The target is Regulator of ribonuclease activity B from Humibacillus xanthopallidus, or possibly one domain of it. Its binding site combines a helical face carrying A61, V62, L65, A66 and E69, strand residues including E47, W74 and Y75, and loop residues including P10, D11, D72 and P77. Acidic side chains thus lie alongside hydrophobic patches. All structures here are modeled, and every effect on binding is a prediction drawn from them, not a measurement.

Target sequence: MDAEHLLVFPDREAAELVAEQLEAAGLEGVRVVREALAGEDDSEAHEWAVHVRTPDEPAYAVEFLAIAERHDGWYDPHPHG

The binder is an antibody Fv, which starts as: VH: QVQLLESGAELARPGASVKLSCKASGYTFTDYYMQWVRQRPGQGLEWIGAIDPYNGNSRYSQKFKGKATLTADTSSSTASMQLSSLASEDSAVYYCARKEVYFEYWGQGTSVTVSS VL: DIQMTQSPSSLSASLGGKVTITCKANQDVYLGLAWYQHKPGKGPRLLIYYLSTLASGISSRFSGSGSGRDYSFSISNLEPEDAATYYCLQSHRRQRTFGGGTKLEIK

Backbone model:
Amino acid sequence: MDAEHLLVFPDREAAELVAEQLEAAGLEGVRVVREALAGEDDSEAHEWAVHVRTPDEPAYAVEFLAIAERHDGWYDPHPHG
Amino acid sequence: QVQLLESGAELARPGASVKLSCKASGYTFTDYYMQWVRQRPGQGLEWIGAIDPYNGNSRYSQKFKGKATLTADTSSSTASMQLSSLASEDSAVYYCARKEVYFEYWGQGTSVTVSS
Amino acid sequence: DIQMTQSPSSLSASLGGKVTITCKANQDVYLGLAWYQHKPGKGPRLLIYYLSTLASGISSRFSGSGSGRDYSFSISNLEPEDAATYYCLQSHRRQRTFGGGTKLEIK
């Protein structure tokens, strides 16, 4: 069963760079989406989300959190049951 | 060794502005985000915002939009925060912090006192 | 915004003892939680990140845990230098939020 992950960045360049890195690493379902996320409605009209699918292994959450944090972004795990 | 040296204490009147500085050394200034945090007397820590020194892009806590303005000068490896329209509730100690994954290195803090 | 409610606001403990401090979030913060030590006149010091990972150079007397909305931080074998104020920090969402702090006194 696959897990879906969301890495959110404040700018497009960071999101595209991370997406390219994840694709080069062979990960599936990588896509960059511009989104207006709930709760952030004034000075930051849009954020940039990188979606990625992986096998459901805990190590991915730690790795993706570190990648997001290095670019001053944040990470949303989507646990699968 | 990584060092963040903050500017000296500020005493200001209500309605004034002050500019605080944070001089970085011991690393490549443009490789890491600079964060700003404050602590009001008797209160906890509050995140103010962050700046990417590489491109000058900044972001702010909702509470500090319009109050704080972050800039970075790569020629002097100095991050700055301007606080505008000072009021008594802006009296606090202000910290800069370098972030790689988390806030690993902090300045010593700059005290700002706003008195009528 | 994610709100972090830290408790207790202060506590006093004896040398060699153990204390536990908690942070409660208004939503799940997953791995996005860190703990900091703050002493007067100095910048805060990172102790723990990713819930339970010790920062470089930090003693294993410090530990962290948690899940859902409830997170804990403990110090065992208390030493005099542990007197400080401790904060949790959430970084799960774009807006970073500190807990209100816990002042620890050593008797």

Numbering runs sequentially along each chain. Binder residues are marked VH or VL, and unmarked residues belong to the target. Each trial is compared with the baseline, the best design up to that point.

The first trial is VH R59->K in CDR-H2, where the arginine forms a salt bridge with D72. Predicted binding is greatly reduced, and the model cannot place the variant reliably. Lysine keeps the charge but is shorter and has fewer hydrogen-bond donors, which may matter in these surroundings.

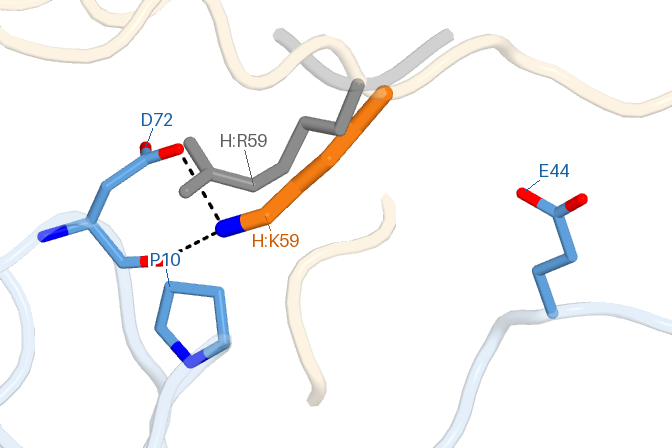
VH R59->K near P10, E44 and D72, with the old side chain gray, the new one orange and target residues blue. The close-ups each come from a single predicted structure, whose polar contacts are dashed; some don't hold up in repeat predictions, and the text doesn't count them.

VL L31->F changes a CDR-L1 leucine that rests against A61, V62 and L65. This variant is expected to be a much weaker binder. No dependable complex emerges, but a plausible reason is that a broad, rigid ring cannot fit the helical surface as leucine does.

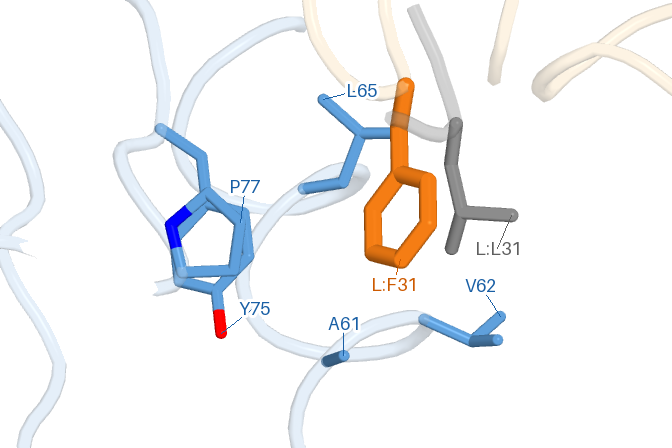
VL L31->F with A61, V62, L65, Y75 and P77.

In CDR-L3, VL R93->Y replaces an arginine lying against W74. Predicted binding falls sharply, leaving the pose uncertain. Arginine can lay its long chain and flat, charged tip along a tryptophan, and tyrosine may lose both that fit and the attraction to an acidic target.

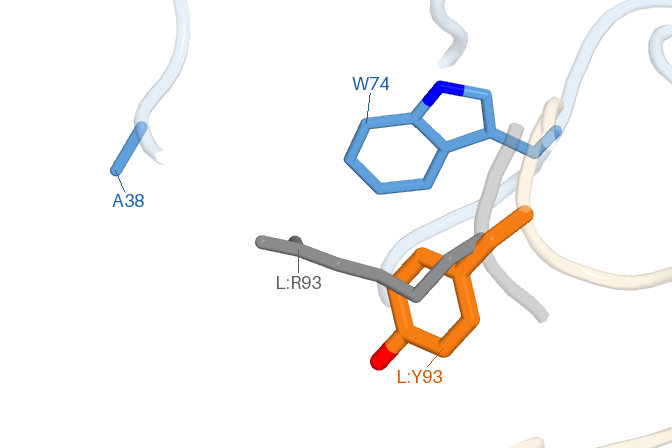
VL R93->Y, overlaid on the earlier pose, with A38 and W74.

The next trial combines VH D52->N + VH R59->K + VL T53->K. Of the old residues, only VH R59 has a consistent contact, its salt bridge with D72. Predicted binding is improved, and all three substitutions enter the baseline.

VH N52 now hydrogen-bonds to D11, as do VH N55 and VH Y33, which also meets P10 and gives up its bond to the H71 backbone. VH K59 engages both the charge and the backbone of D72, while VL K53 makes no lasting contact. Removing a negative charge near D11 may let the heavy chain settle there, although no trial isolates that change. The lysine that is so costly alone is tolerated in this company, so its effect evidently depends on context.

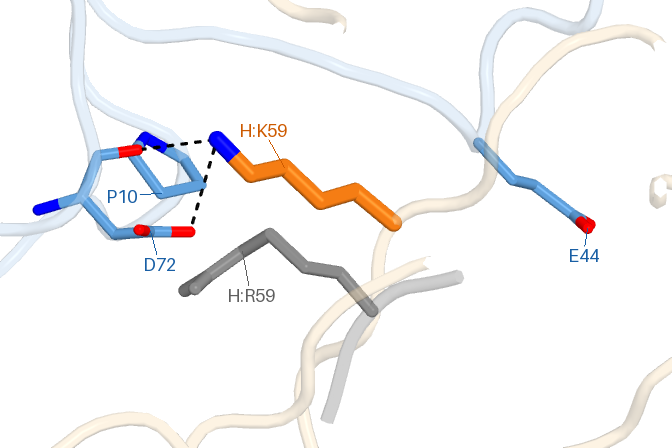
VH R59->K with P10, E44 and D72.

VL R94->L alters a CDR-L3 arginine that contacts L37 and forms a salt bridge with E47. The result is expected to be a far weaker binder, and it has no trustworthy pose. Leucine could suit L37 but offers nothing to E47, suggesting that the charge matters here.

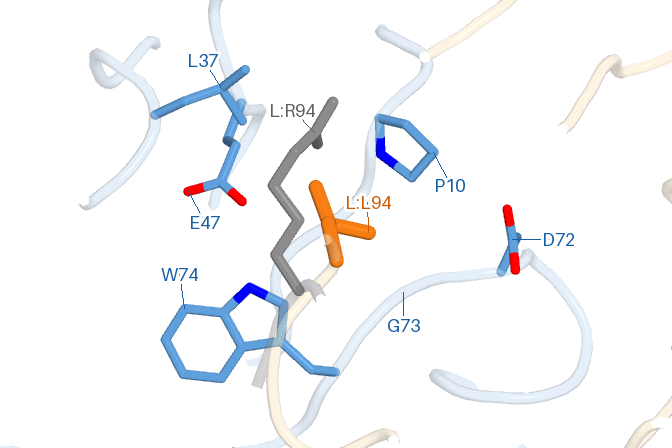
VL R94->L with P10, L37, E47, D72, G73 and W74.

In CDR-L2, VL Y50->L replaces a tyrosine that covers V62, L65 and A66 and hydrogen-bonds to the A66 backbone. Predicted binding is essentially unchanged, so the baseline keeps tyrosine. The leucine has no persistent contact, VL Y30 loses H78, and VL H92 loses its bond to the Y75 backbone. VH V101 now rests against A66, which may partly compensate. A residue can look well engaged and still be replaceable.

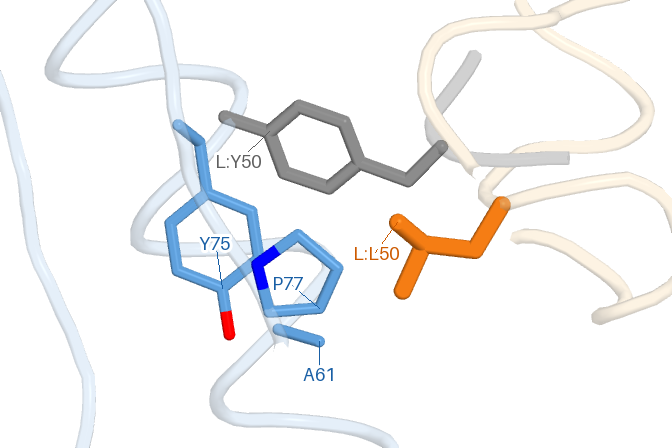
VL Y50->L, with the old binder overlaid on the new pose, and A61, Y75 and P77.

VH Q35->E changes a CDR-H1 glutamine that hydrogen-bonds to D72. Predicted binding is strongly reduced, and no convincing arrangement is found. Glutamate has nearly the same shape, but it probably turns a hydrogen bond into repulsion between carboxylates.

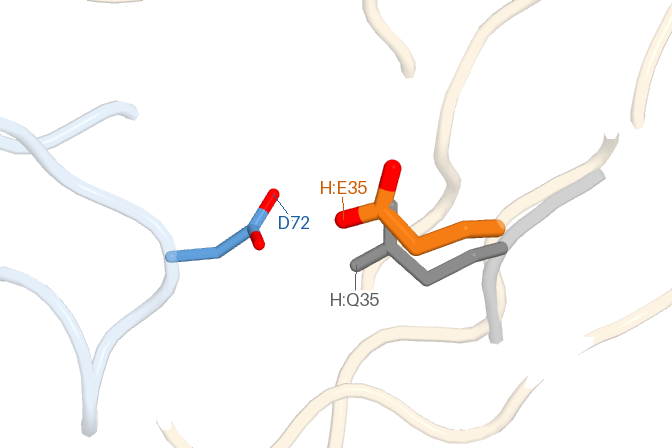
VH Q35->E, overlaid on the earlier pose, with D72.

VH K99->R acts on a CDR-H3 lysine that forms salt bridges with E69 and D72 and bonds to the E69 backbone. A much weaker binder is expected, with its placement unresolved. Since the charge is preserved, the likely problem is fitting arginine's larger head between these acids.

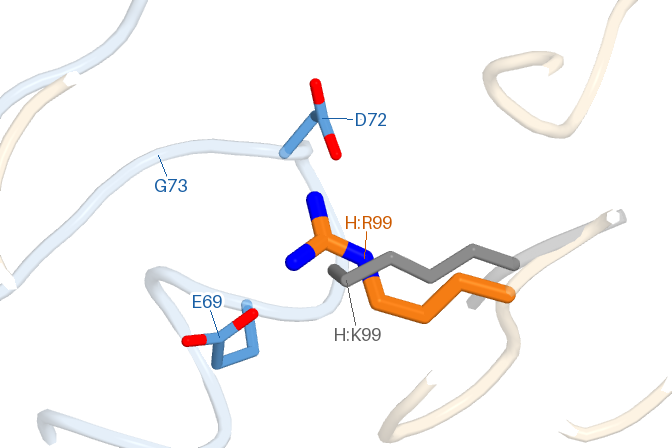
VH K99->R, overlaid on the earlier pose, with E69, D72 and G73.

Next comes VH Y33->R + VL Y50->V + VL S91->K. VH Y33 in CDR-H1 lies against P10, D11 and D72 and hydrogen-bonds to D11. VL Y50 contacts V62, L65 and A66, and VL S91 in CDR-L3 hydrogen-bonds to E69. Predicted binding drops steeply, with no reliable pose to inspect. Long cationic side chains may disrupt close-fitting contacts even on an acidic surface, but no single substitution can be blamed.

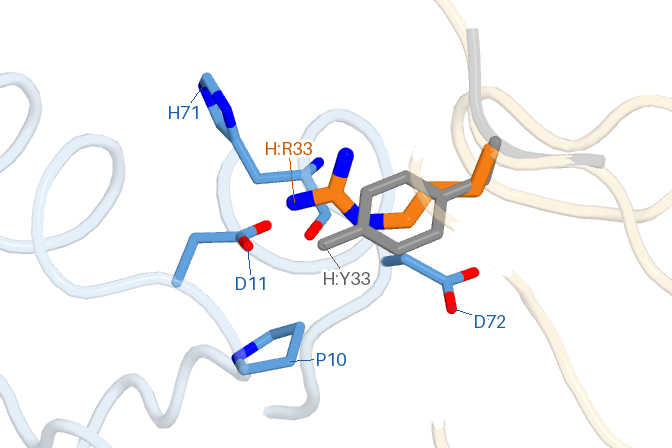
VH Y33->R, overlaid on the earlier pose, with P10, D11, H71 and D72.

VH Y33->W + VH E100->R + VH V101->Y changes the same CDR-H1 tyrosine and two CDR-H3 residues. VH E100 lies against R70, while VH V101 only grazes A66, E69 and R70. This combination is expected to be a far weaker binder, and the model settles on no clear complex. Every side chain grows and a positive charge is placed near R70, so crowding or repulsion could be responsible.

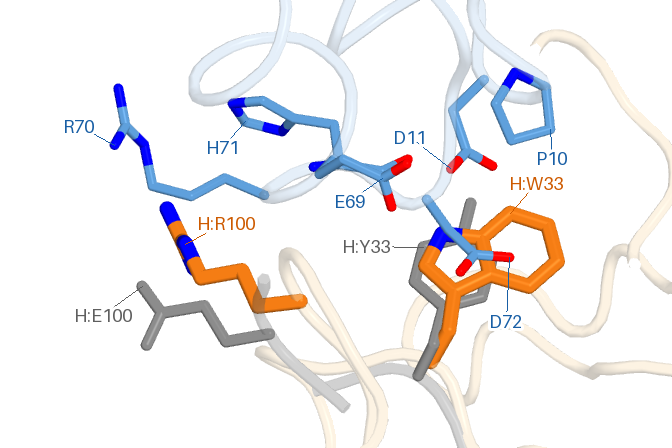
VH Y33->W + VH E100->R, overlaid on the earlier pose, with P10, D11, E69, R70, H71 and D72.

VH V101->D changes that lightly touching valine alone. Predicted binding is improved, and the aspartate is carried forward. It only brushes R70, without a consistent salt bridge. A looser attraction to that arginine might help, but the contacts do not establish the reason.

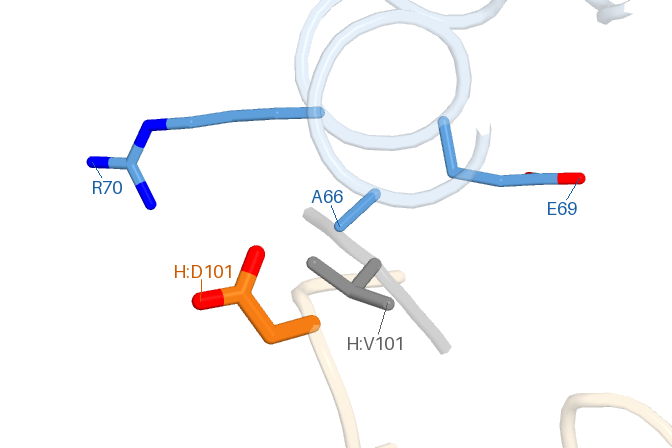
VH V101->D with A66, E69 and R70.

In CDR-L1, VL G32->A adds a methyl group to a residue at the fringe of L65. The variant is expected to be a stronger binder and becomes the baseline. Contact with L65 remains marginal, so the benefit may come from alanine restricting the loop's flexibility.

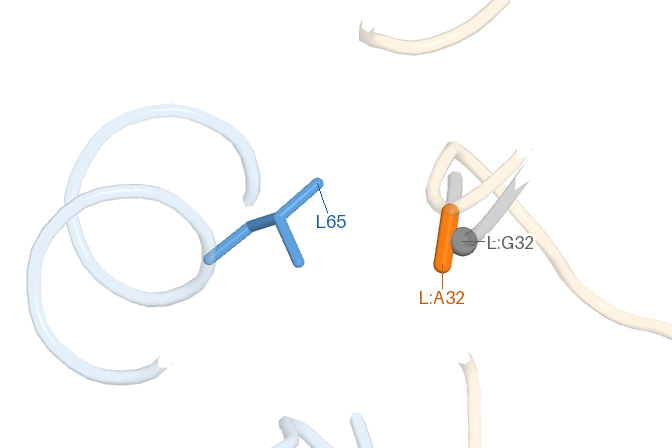
VL G32->A with L65.

VH Y102->G removes a CDR-H3 ring that has no regular contact with the target. Predicted binding improves, and the glycine is kept. It makes no contact either, and VL R96 loses its salt bridge with E69. The contacts leave this gain unexplained, though a change in loop shape is possible.

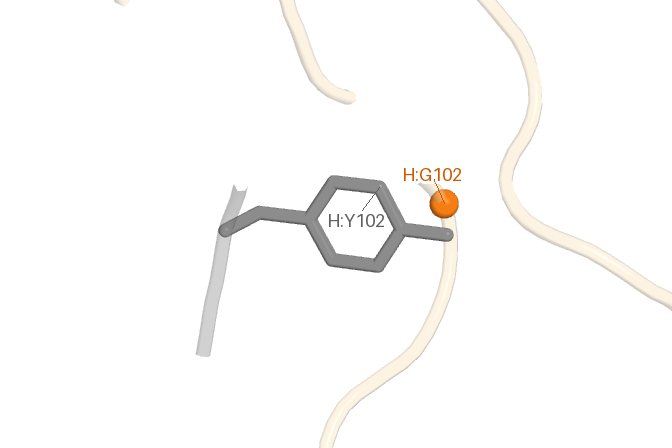
VH Y102->G, with the old binder overlaid on the new pose and no target residue close enough to draw.

VH D31->S replaces a CDR-H1 aspartate that also has no stable target contact. Predicted binding stays about level, and the baseline retains aspartate. The serine does not engage the target, though VH K99 gains a bond to the E69 backbone. This charge is probably too remote to matter much.

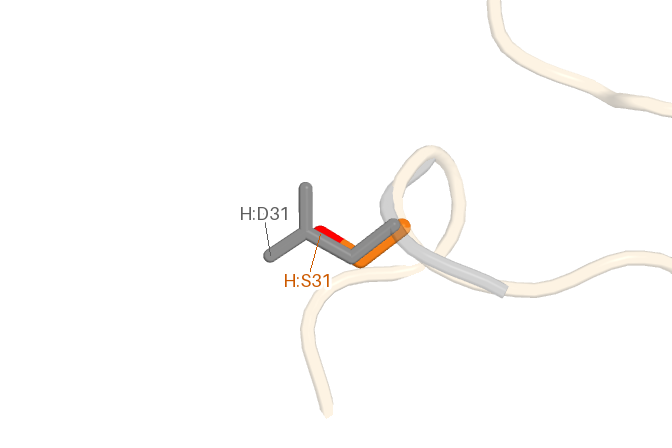
VH D31->S, with no target residue close enough to draw.

VH Y33->M replaces the tyrosine that lies against P10 and D72 and hydrogen-bonds to D11. Predicted binding is greatly reduced. Methionine keeps only the D72 contact, VH N52 and VH N55 lose their bonds to D11, and VH Q35 loses its bond to D72. A new bond from VL Y50 to E69 does not make up for this. The tyrosine's ring and hydroxyl appear to organize the neighboring interactions.

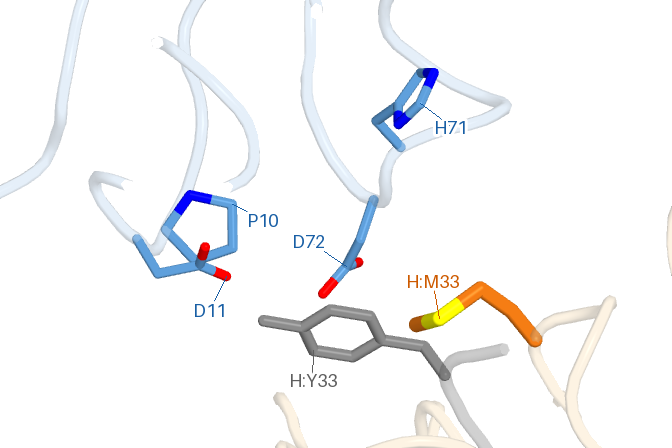
VH Y33->M with P10, D11, H71 and D72.

The best design carries VH D52->N + VH R59->K + VH V101->D + VH Y102->G + VL G32->A + VL T53->K. It has a confidently modeled interface and is expected to be a much stronger binder than the starting Fv.

Its sequence is: VH: QVQLLESGAELARPGASVKLSCKASGYTFTDYYMQWVRQRPGQGLEWIGAINPYNGNSKYSQKFKGKATLTADTSSSTASMQLSSLASEDSAVYYCARKEDGFEYWGQGTSVTVSS VL: DIQMTQSPSSLSASLGGKVTITCKANQDVYLALAWYQHKPGKGPRLLIYYLSKLASGISSRFSGSGSGRDYSFSISNLEPEDAATYYCLQSHRRQRTFGGGTKLEIK

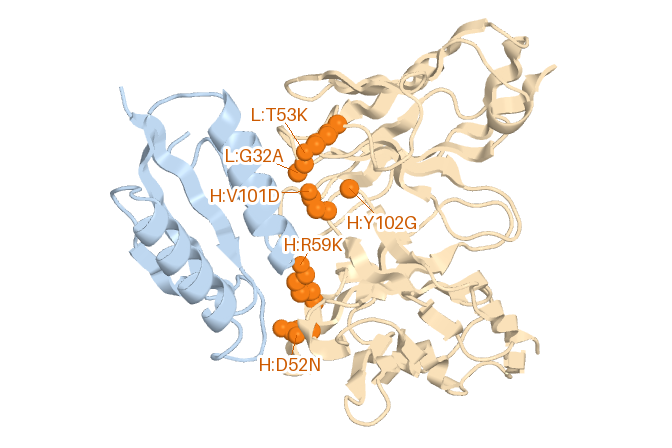
The final complex, with the target pale blue, the binder pale orange and side chains that differ from the start as orange spheres.

On this target, the predictions favor well-fitted hydrogen-bond donors and positive charges at the acidic residues. D11 takes tyrosine at VH 33 and neutral amides at VH 52, 55 and 57. D72 takes glutamine at VH 35 and lysines at VH 99 and VH 59, the latter favored only alongside its companion substitutions. E69 pairs with serine at VL 91, and E47 with arginine at VL 94. The hydrophobic patches suit leucine at VL 31 against A61 and V62, arginine at VL 93 against W74, and tyrosine at VL 30 against P77, while VL 50 accepts tyrosine or leucine.

At the margins, the models prefer aspartate at VH 101, glycine at VH 102 and alanine at VL 32. They argue against an acid at VH 35, extra bulk at VL 31 or VH 99, losing the arginines at VL 93 and 94, and giving up the tyrosine at VH 33.